Researcher: The binder covers two stretches of a DUF3010 family protein from Prolixibacteraceae, a run of strand and loop and a loop leading into a helix, plus the face of another helix.

The target: MRTCGIEIVNDTALLLCIEKNENGNVEINRLSAKIKLEEPDNSVHVKEFAATIYACLDEINADAIAILKRQSKGQFSAGALSFKIESVIQCYPNKDVRIVAPATVKAFLRKNPIQIQAKYKYQENALNAAHFSMG

The starting antibody Fv: VH: QVQLQQWGAGLLKPSETLSLTCGVYGESFRFQPWSWVRQPPGKRLEWIGEISTPGIATYHPSLKSRVTISLDMSKNQFSLNLTSVTAADTAVYFCARPNISNSDDFPPWGQGTLVTVSS VL: DIQMTQSPSFVSASVGDRVTITCRASQGIETYLAWYQQKPGKAPKLVIYAASRLQSGVPSRFSGSGSGTEFTLTISSLQPEDFATYYCQHQDENSSFGQGTKLEIK

The predicted pose of the binder on its target:
């Protein structure tokens, strides 16, 4: 079983792919990725970003894909660019893409502690979403 | 296994442009950043910037006005240009790919190029 | 920005010695800390990640520990090939490196 967790930060989609090995241990897959969208008002760049994300998700071939939900309003709201990236990813044609709430993920992890650690802090939230999606 | 080899001129005069190229050989993970890092003599490593496919680059804010990182997919190469160099830009320059998975044995780094800017 | 401070700046040691190098972060970084080995004229090589996890292919005489703001790298029985400069690095988006600890032969 292979899952992909996604965190969107500003102009960047952070994809972290995990899978269970033959022993049932969870590993971070080498297909994990960091993909940026610049010039979001240029449709050519948006199309190139979409093609890149879809090729990455095709190669991952995960059983579940989850984007960690971000706030749309308030003091800590995410910028409009991140929601554009979210929409592009939700349009992925070959597999359903879930939006999962951080509080739901946090509650799950409290009862189902993650046994591995990402190498970089910026991967942590994507790893948590991927682990949640694995059940 | 991915291997990185780099080349370019190592001796510059002030105001010249530093130009380095890094060739990527072996298996490569698409969609990951390719980075340039420098190390002034006797000092710590400093991240310069990175580029991911399709050639969209991000730079350290202190260098953004002078730096360009480019990617040539057909040659499997990426490059660094740093304009208007001064003695403060004297460093060993490395190309690198940060290892973000558990499965790679060693993160690939280029061999390093000493760039000296005369005073 | 999170600043990384290493101590000592130099260690003079003999083959077979146990060596400990420390790294302090200006703010809590949990266990997102890597250790690199760098030999003169060479690129850095990852030794430890996640504060305590040994990188594949690195000898088991290397170990790391710590969390929060204080971290250590230990070499349990120093070998000739271990004489190098060691850097800690905060593993996040804009990586912060320590100033290095040079391990020299006594």
């Amino acid at each position: 079983m292979r899952t992909c967790g996604i965190e969107i930060v500003n102009d960047t989609a952070l994809l972290l792919c995990i899978e269970k090995n033959e022993n049932g241990n969870v590993e971070i897959n080498r297909l994990s990725a960091k993909i940026k969208l610049e010039e979001p008002d240029n449709s050519v760049h948006v199309k190139e970003f979409a093609a890149t994300i879809y090729a990455c998700l095709d190669e991952i071939n995960a059983d579940a894909i989850a984007i960690l939900k971000r706030q749309s309003k308030g003091q800590f709201s995410a910028g409009a660019l991140s929601f554009k990236i979210e929409s592009v990813i939700q349009c992925y044609p070959n597999k359903d893409v879930r939006i999962v709430a951080p509080a739901t993920v946090k509650a799950f992890l409290r009862k189902n502690p993650i046994q591995i650690q990402a190498k970089y802090k910026y991967q942590e939230n994507a790893l948590n979403a991927a682990h949640f999606s694995m059940g | 296994q991915v291997q990185l080899q780099q080349w370019g001129a190592g001796l510059l005069k002030p105001s010249e442009t530093l130009s380095l190229t890094c060739g990527v050989y072996g298996e490569s993970f698409r969609f990951q950043p390719w980075s340039w890092v420098r190390q002034p003599p006797g000092k710590r490593l400093e991240w310069i910037g990175e580029i991911s496919t399709p050639g969209i680059a991000t730079y350290h804010p202190s260098l953004k006005s002078r730096v360009t990182i480019s990617l040539d997919m057909s040659k499997n190469q990426f490059s660094l240009n740093l304009t208007s160099v001064t003695a403060a830009d004297t460093a060993v320059y490395f190309c690198a790919r940060p290892n973000i998975s558990n499965s790679d044995d060693f993160p690939p780094w280029g061999q390093g190029t000493l760039v000296t800017v005369s005073s | 920005d999170i600043q990384m401070t290493q101590s000592p700046s130099f260690v003079s040691a003999s083959v077979g010695d146990r060596v400990t190098i420390t790294c302090r972060a200006s703010q809590g970084i949990e266990t997102y800390l890597a250790w690199y080995q760098q030999k003169p004229g060479k690129a850095p090589k990852l030794v430890i990640y996640a504060a305590s996890r040994l990188q594949s292919g690195v000898p088991s005489r290397f170990s790391g520990s710590g969390s929060g703001t204080e971290f250590t790298l230990t070499i349990s029985s120093l070998q000739p090939e271990d004489f190098a400069t060691y850097y800690c690095q905060h593993q996040d988006e804009n990586s912060s490196f320590g100033q290095g600890t040079k391990l020299e032969i006594k």

Modeller: All structures and binding effects here are computed, not measured. Numbering is sequential along each chain, and each trial is compared with the best design so far.

Researcher: The first trial pairs heavy Asn99→Gly with light Tyr32→Asp. The asparagine grazes target Lys119 and Tyr120; the tyrosine lies against target Gln117, Tyr120 and Lys121 and hydrogen-bonds to Glu124. Is predicted binding up, down or flat?

Modeller: Far down, with no reliable placement of the antibody. Losing the ring and putting an acid near target Glu124 could explain it, though glycine may also loosen the heavy loop.

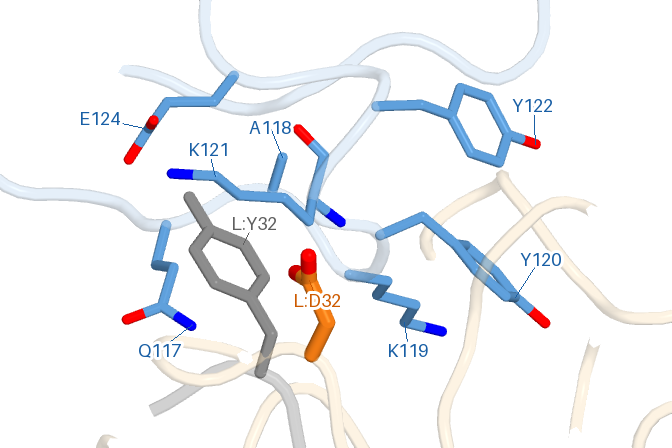
Light Tyr32→Asp, overlaid on the earlier pose near target Tyr120, Lys121 and Glu124, with the old side chain gray, the new orange and the target blue. Dashes in these pictures mark polar contacts in a single prediction; the text follows the consensus of the predictions, so the two can differ.

Researcher: Heavy Ile100 touches target Ser32, Tyr120 and Gln123. What does Ile100→Tyr, with light Tyr32→Glu, do to predicted affinity?

Modeller: Lowers it sharply, again leaving the pose uncertain. Charge repulsion or crowding by the new ring could be responsible.

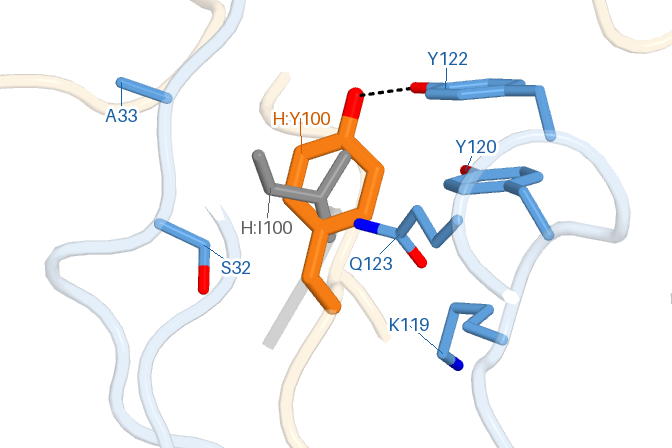
Heavy Ile100→Tyr near target Ser32, Tyr120 and Gln123.

Researcher: Are heavy Ile100→Leu and Thr58→Ile a gain or a loss? The threonine only brushes target Lys36.

Modeller: Seemingly a wash in the predictions. Leucine keeps the target Tyr120 contact, suggesting a similarly sized aliphatic group suffices. Heavy Ile58 stays peripheral.

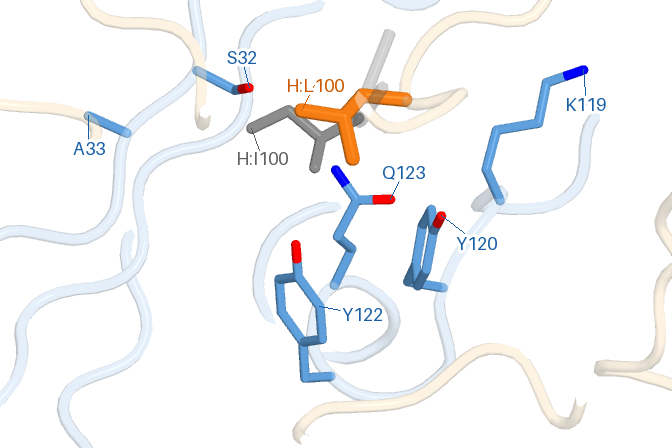
Heavy Ile100→Leu near target Ser32, Tyr120 and Gln123.

Researcher: Heavy Asn102 rests against target Ile28 and hydrogen-bonds to its backbone. Is Asn102→Asp favourable or unfavourable?

Modeller: Favourable, as predicted, and it becomes the best design so far. Aspartate holds target Ile28, adds a backbone-to-backbone bond there and forms a salt bridge with target Lys119. Adding charge without changing shape probably lets it tie both stretches together.

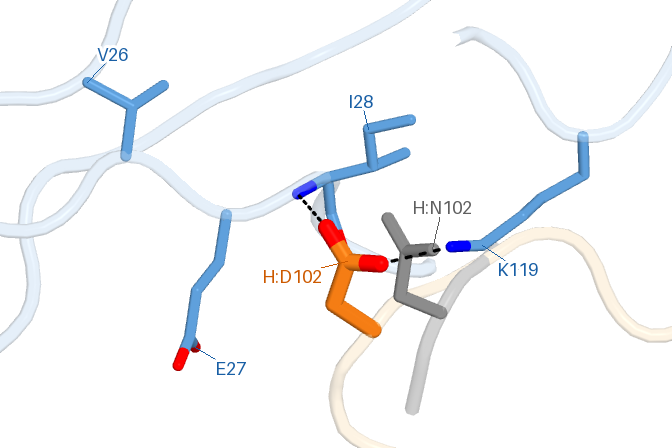
Heavy Asn102→Asp with target Glu27, Ile28 and Lys119.

Researcher: Heavy Ser52 hydrogen-bonds to the backbone of target Lys34, and light Thr31 to target Gln117. Which way does binding go with heavy Ser52→Thr and light Thr31→Ser?

Modeller: The prediction is about flat. Both positions still hydrogen-bond to the same partners, so shifting a methyl group seems to matter little.

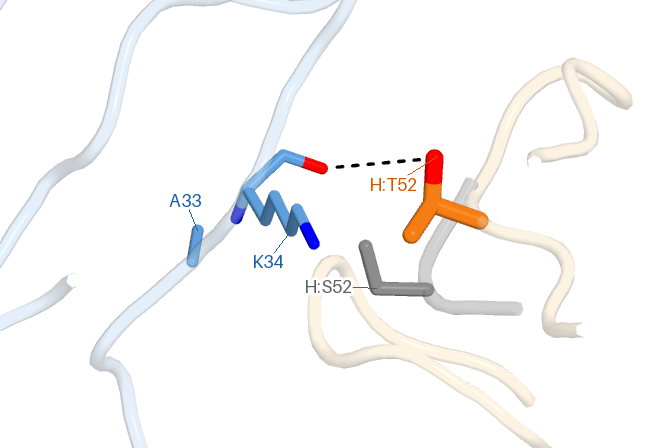
Heavy Ser52→Thr beside target Ala33 and Lys34.

Researcher: Heavy Ser101 touches target Arg30. What does Ser101→Arg do to affinity, alongside light Thr31→Tyr at target Gln117?

Modeller: Leaves it roughly unchanged in the model. The arginine lies against target Arg30 despite their like charges. The tyrosine trades a hydrogen bond for packing, while light Arg53 picks up a bond to target Gln117, perhaps compensating.

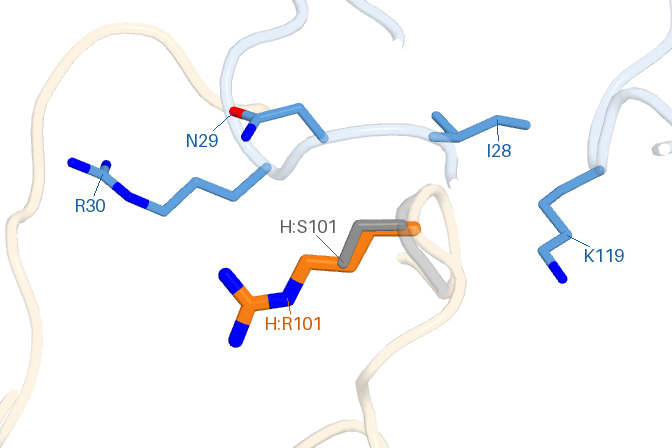
Heavy Ser101→Arg near target Ile28, Arg30 and Lys119.

Researcher: Heavy Arg97 sits near the like charge of target Arg30, and light Ser95 skims target Tyr120. Gain or loss for heavy Arg97→Asn with light Ser95→Arg?

Modeller: A predicted loss. The asparagine has no steady target contact and the new arginine meets target Tyr120, while contacts shift around the first heavy loop. Heavy Arg97 may support loop shape, but the pairing obscures the cause.

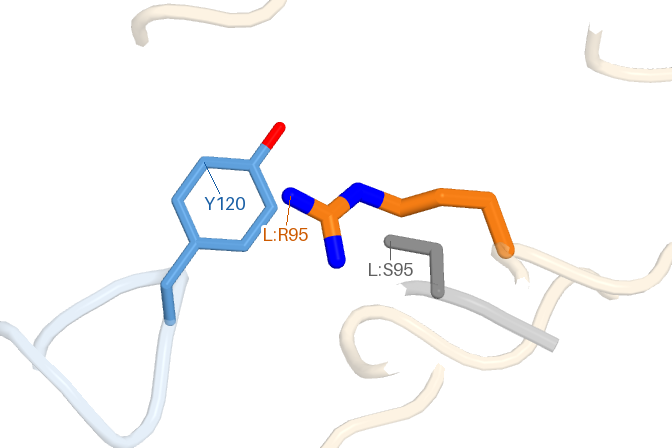
Light Ser95→Arg beside target Tyr120.

Researcher: Heavy Phe29 leans on target Arg30. Is Phe29→Glu favourable?

Modeller: It looks neutral computationally. Glutamate forms a salt bridge with that arginine and touches target Leu31, which may merely repay the lost ring contact.

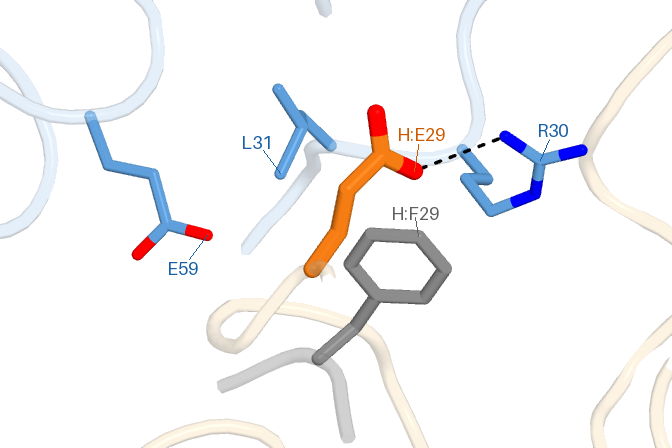
Heavy Phe29→Glu with target Arg30, Leu31 and Glu59.

Researcher: Now heavy Ser101→Thr, at target Arg30, joins light Tyr32→Lys, replacing the ring spanning target Gln117, Ala118, Tyr120 and Lys121. Up, down or flat?

Modeller: Predicted binding is far down. Threonine bonds to the backbone of target Ile28. Lysine pairs with target Glu124 but retains only Lys121 of the ring's packing partners. Complementary charge apparently cannot replace that broad surface, though threonine may share the blame.

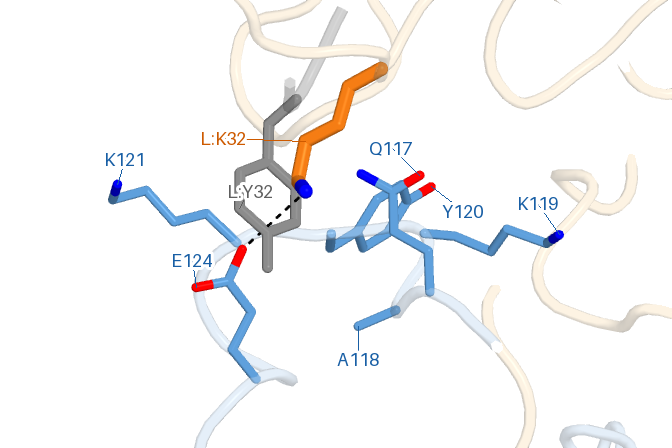
Light Tyr32→Lys among target Gln117, Tyr120, Lys121 and Glu124.

Researcher: Light Glu30 forms a salt bridge with target Lys121 but lies near target Glu124. What does Glu30→Asp do to affinity?

Modeller: Leaves the prediction about where it was. The shorter acid hardly reaches the lysine, so the lost bridge and the relieved repulsion may cancel.

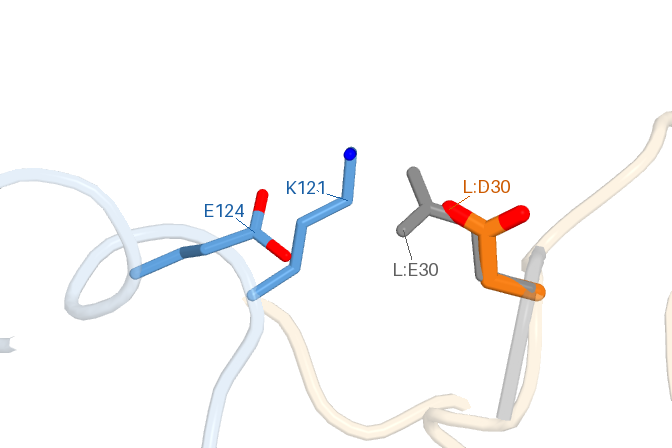
Light Glu30→Asp near target Lys121 and Glu124.

Researcher: Heavy Ile56 touches target Lys36, and heavy Asp102 links target Ile28 and Lys119. Are Ile56→Lys and Asp102→Tyr a gain or a loss?

Modeller: Seemingly a loss, by the model. Tyrosine reaches target Ile116 and the Gln117 backbone, but gives up the salt bridge and the bonds to Ile28. The new lysine meets target Lys36, another positive charge. Either could hurt.

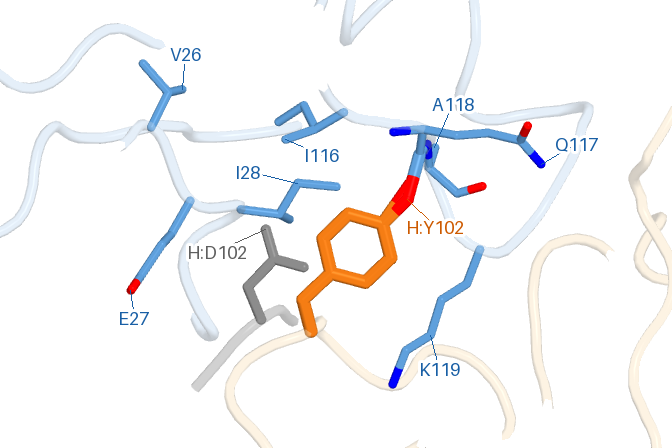
Heavy Asp102→Tyr near target Ile28, Ile116, Gln117 and Lys119.

Researcher: Light Gln91 touches target Tyr120 and bonds backbone to backbone with target Lys121. Is Gln91→Arg favourable or unfavourable, together with heavy Ser52→Ala at the target Lys34 backbone?

Modeller: Predicted favourable, and both mutations enter the best design so far. Arginine keeps the same contacts, and alanine swaps a hydrogen bond for packing against target Lys34. Arginine can stack well on a tyrosine ring, but the contacts don't clearly explain the gain.

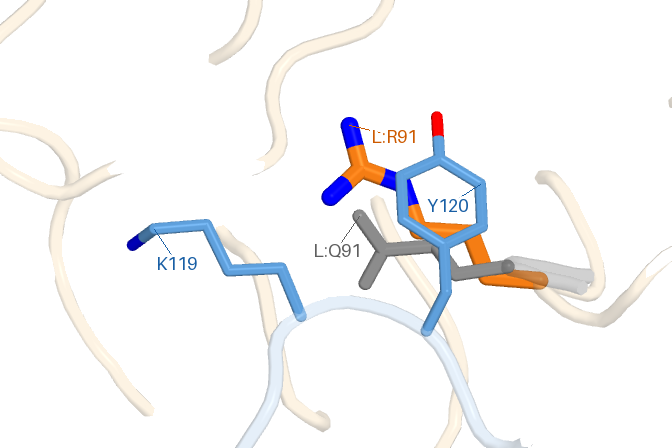
Light Gln91→Arg beside target Lys119 and Tyr120.

Researcher: Heavy Pro33 now just grazes target Tyr122, and heavy Ile56 still touches target Lys36. Where do Pro33→Ile and Ile56→Leu send binding?

Modeller: Up, in the prediction, so both carry forward. Leucine contacts target Lys34 and Lys36, plausibly along their hydrocarbon stems. Heavy Ile33 makes little contact, but removing proline may let its loop settle: heavy Phe31 gains a backbone bond to target Ser32. Neither mutation can be credited alone.

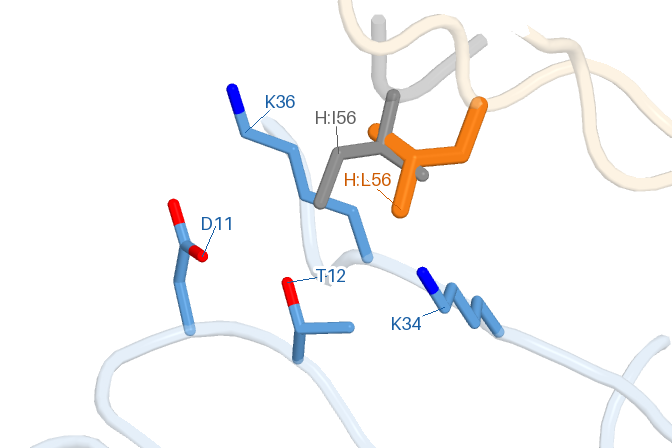
Heavy Ile56→Leu near target Thr12, Lys34 and Lys36.

Researcher: Heavy Arg30 forms a salt bridge with target Glu59. Heavy Ile100 touches target Tyr120, and its backbone bonds to target Gln123. What do Arg30→Lys and Ile100→Phe do to affinity?

Modeller: They are expected to lower it greatly. Lysine scarcely reaches the glutamate, and phenylalanine only rests against target Gln123, leaving Tyr120. Both aromatic replacements here accompany large losses, unlike leucine, hinting at limited room, though neither comes alone.

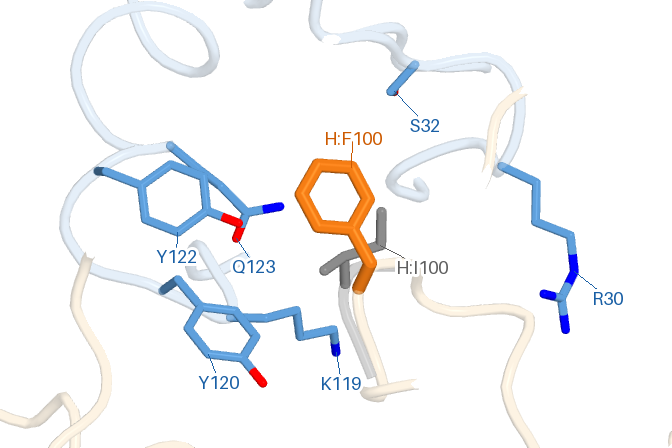
Heavy Ile100→Phe near target Ser32, Tyr120 and Gln123.

Researcher: Light Tyr32 hydrogen-bonds to target Glu124, and light Arg53 to the backbone of target Gln115. Gain or loss for Tyr32→Phe with Arg53→Ile?

Modeller: A computed loss. Phenylalanine preserves most of the packing and isoleucine touches target Gln117, but both hydrogen bonds vanish. The drop is milder than those with charged replacements of light Tyr32, suggesting the ring matters and its hydroxyl may help.

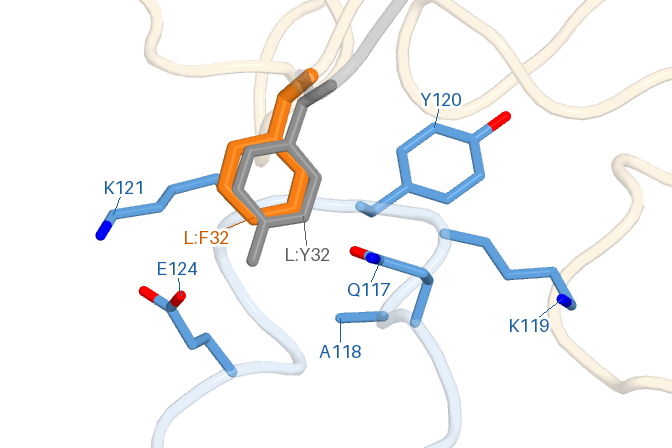
Light Tyr32→Phe among target Ala118, Tyr120, Lys121 and Glu124.

Researcher: Heavy Asn99 grazes target Lys119 and Tyr120, while light Arg91 holds target Tyr120 and the Lys121 backbone. Are heavy Asn99→Trp and light Arg91→Tyr favourable or unfavourable?

Modeller: Strongly unfavourable, by prediction. Both rings meet target Lys119, and the tyrosine bonds to target Gln117. But the Lys121 backbone bond goes, heavy Ile100 leaves target Tyr120, and heavy Glu50 loses its salt bridge to target Lys34. The added bulk probably disturbs the fit.

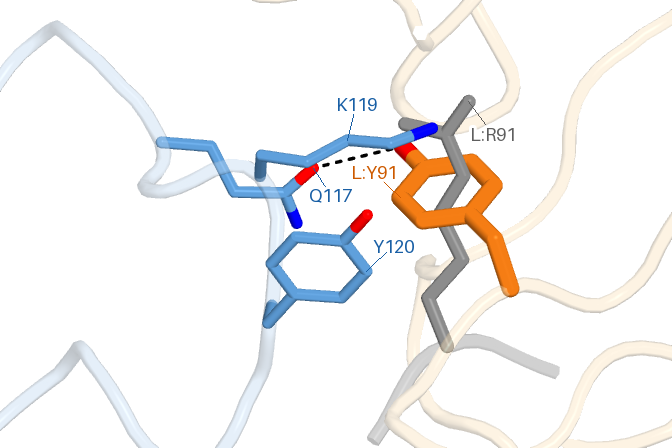
Light Arg91→Tyr near target Gln117, Lys119 and Tyr120.

Researcher: Which design is best overall?

Modeller: The one carrying heavy Pro33→Ile, Ser52→Ala, Ile56→Leu and Asn102→Asp with light Gln91→Arg. Its predicted binding is far better than the start's, with a confidently modelled interface.

Its sequences: VH: QVQLQQWGAGLLKPSETLSLTCGVYGESFRFQIWSWVRQPPGKRLEWIGEIATPGLATYHPSLKSRVTISLDMSKNQFSLNLTSVTAADTAVYFCARPNISDSDDFPPWGQGTLVTVSS VL: DIQMTQSPSFVSASVGDRVTITCRASQGIETYLAWYQQKPGKAPKLVIYAASRLQSGVPSRFSGSGSGTEFTLTISSLQPEDFATYYCQHRDENSSFGQGTKLEIK

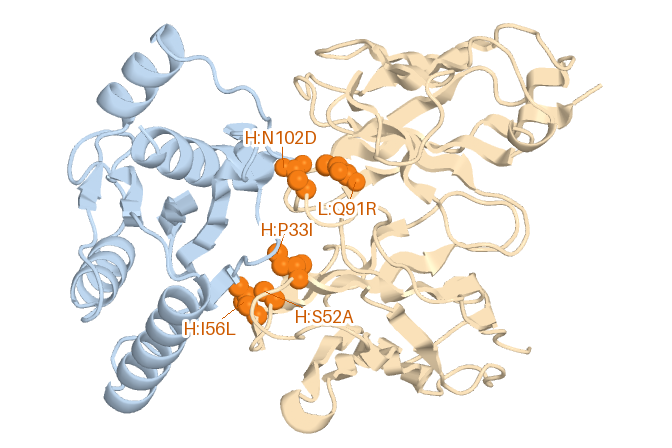
The final complex, with the target pale blue, the binder pale orange and the changed side chains as orange spheres.

Researcher: What does this target want from a binder?

Modeller: The predictions favour surrounding target Tyr120 with tyrosine at light 32, arginine at light 91 and a medium aliphatic side chain at heavy 100. The clearest single gain is aspartate at heavy 102, linking target Ile28 and Lys119. Around target Lys34, they favour acids at heavy 50 and light 93, with alanine at heavy 52 and leucine at heavy 56. On the helix bearing target Glu59, heavy Arg30 supplies a salt bridge and heavy Phe31 the packing.

They argue against charge at light 32, rings at heavy 100, 102 or light 91, lysine at heavy 56, and replacing heavy Asn99 or Arg97, although all these warnings come from paired mutations. Salt bridges seem most useful when the existing packing and hydrogen bonds survive.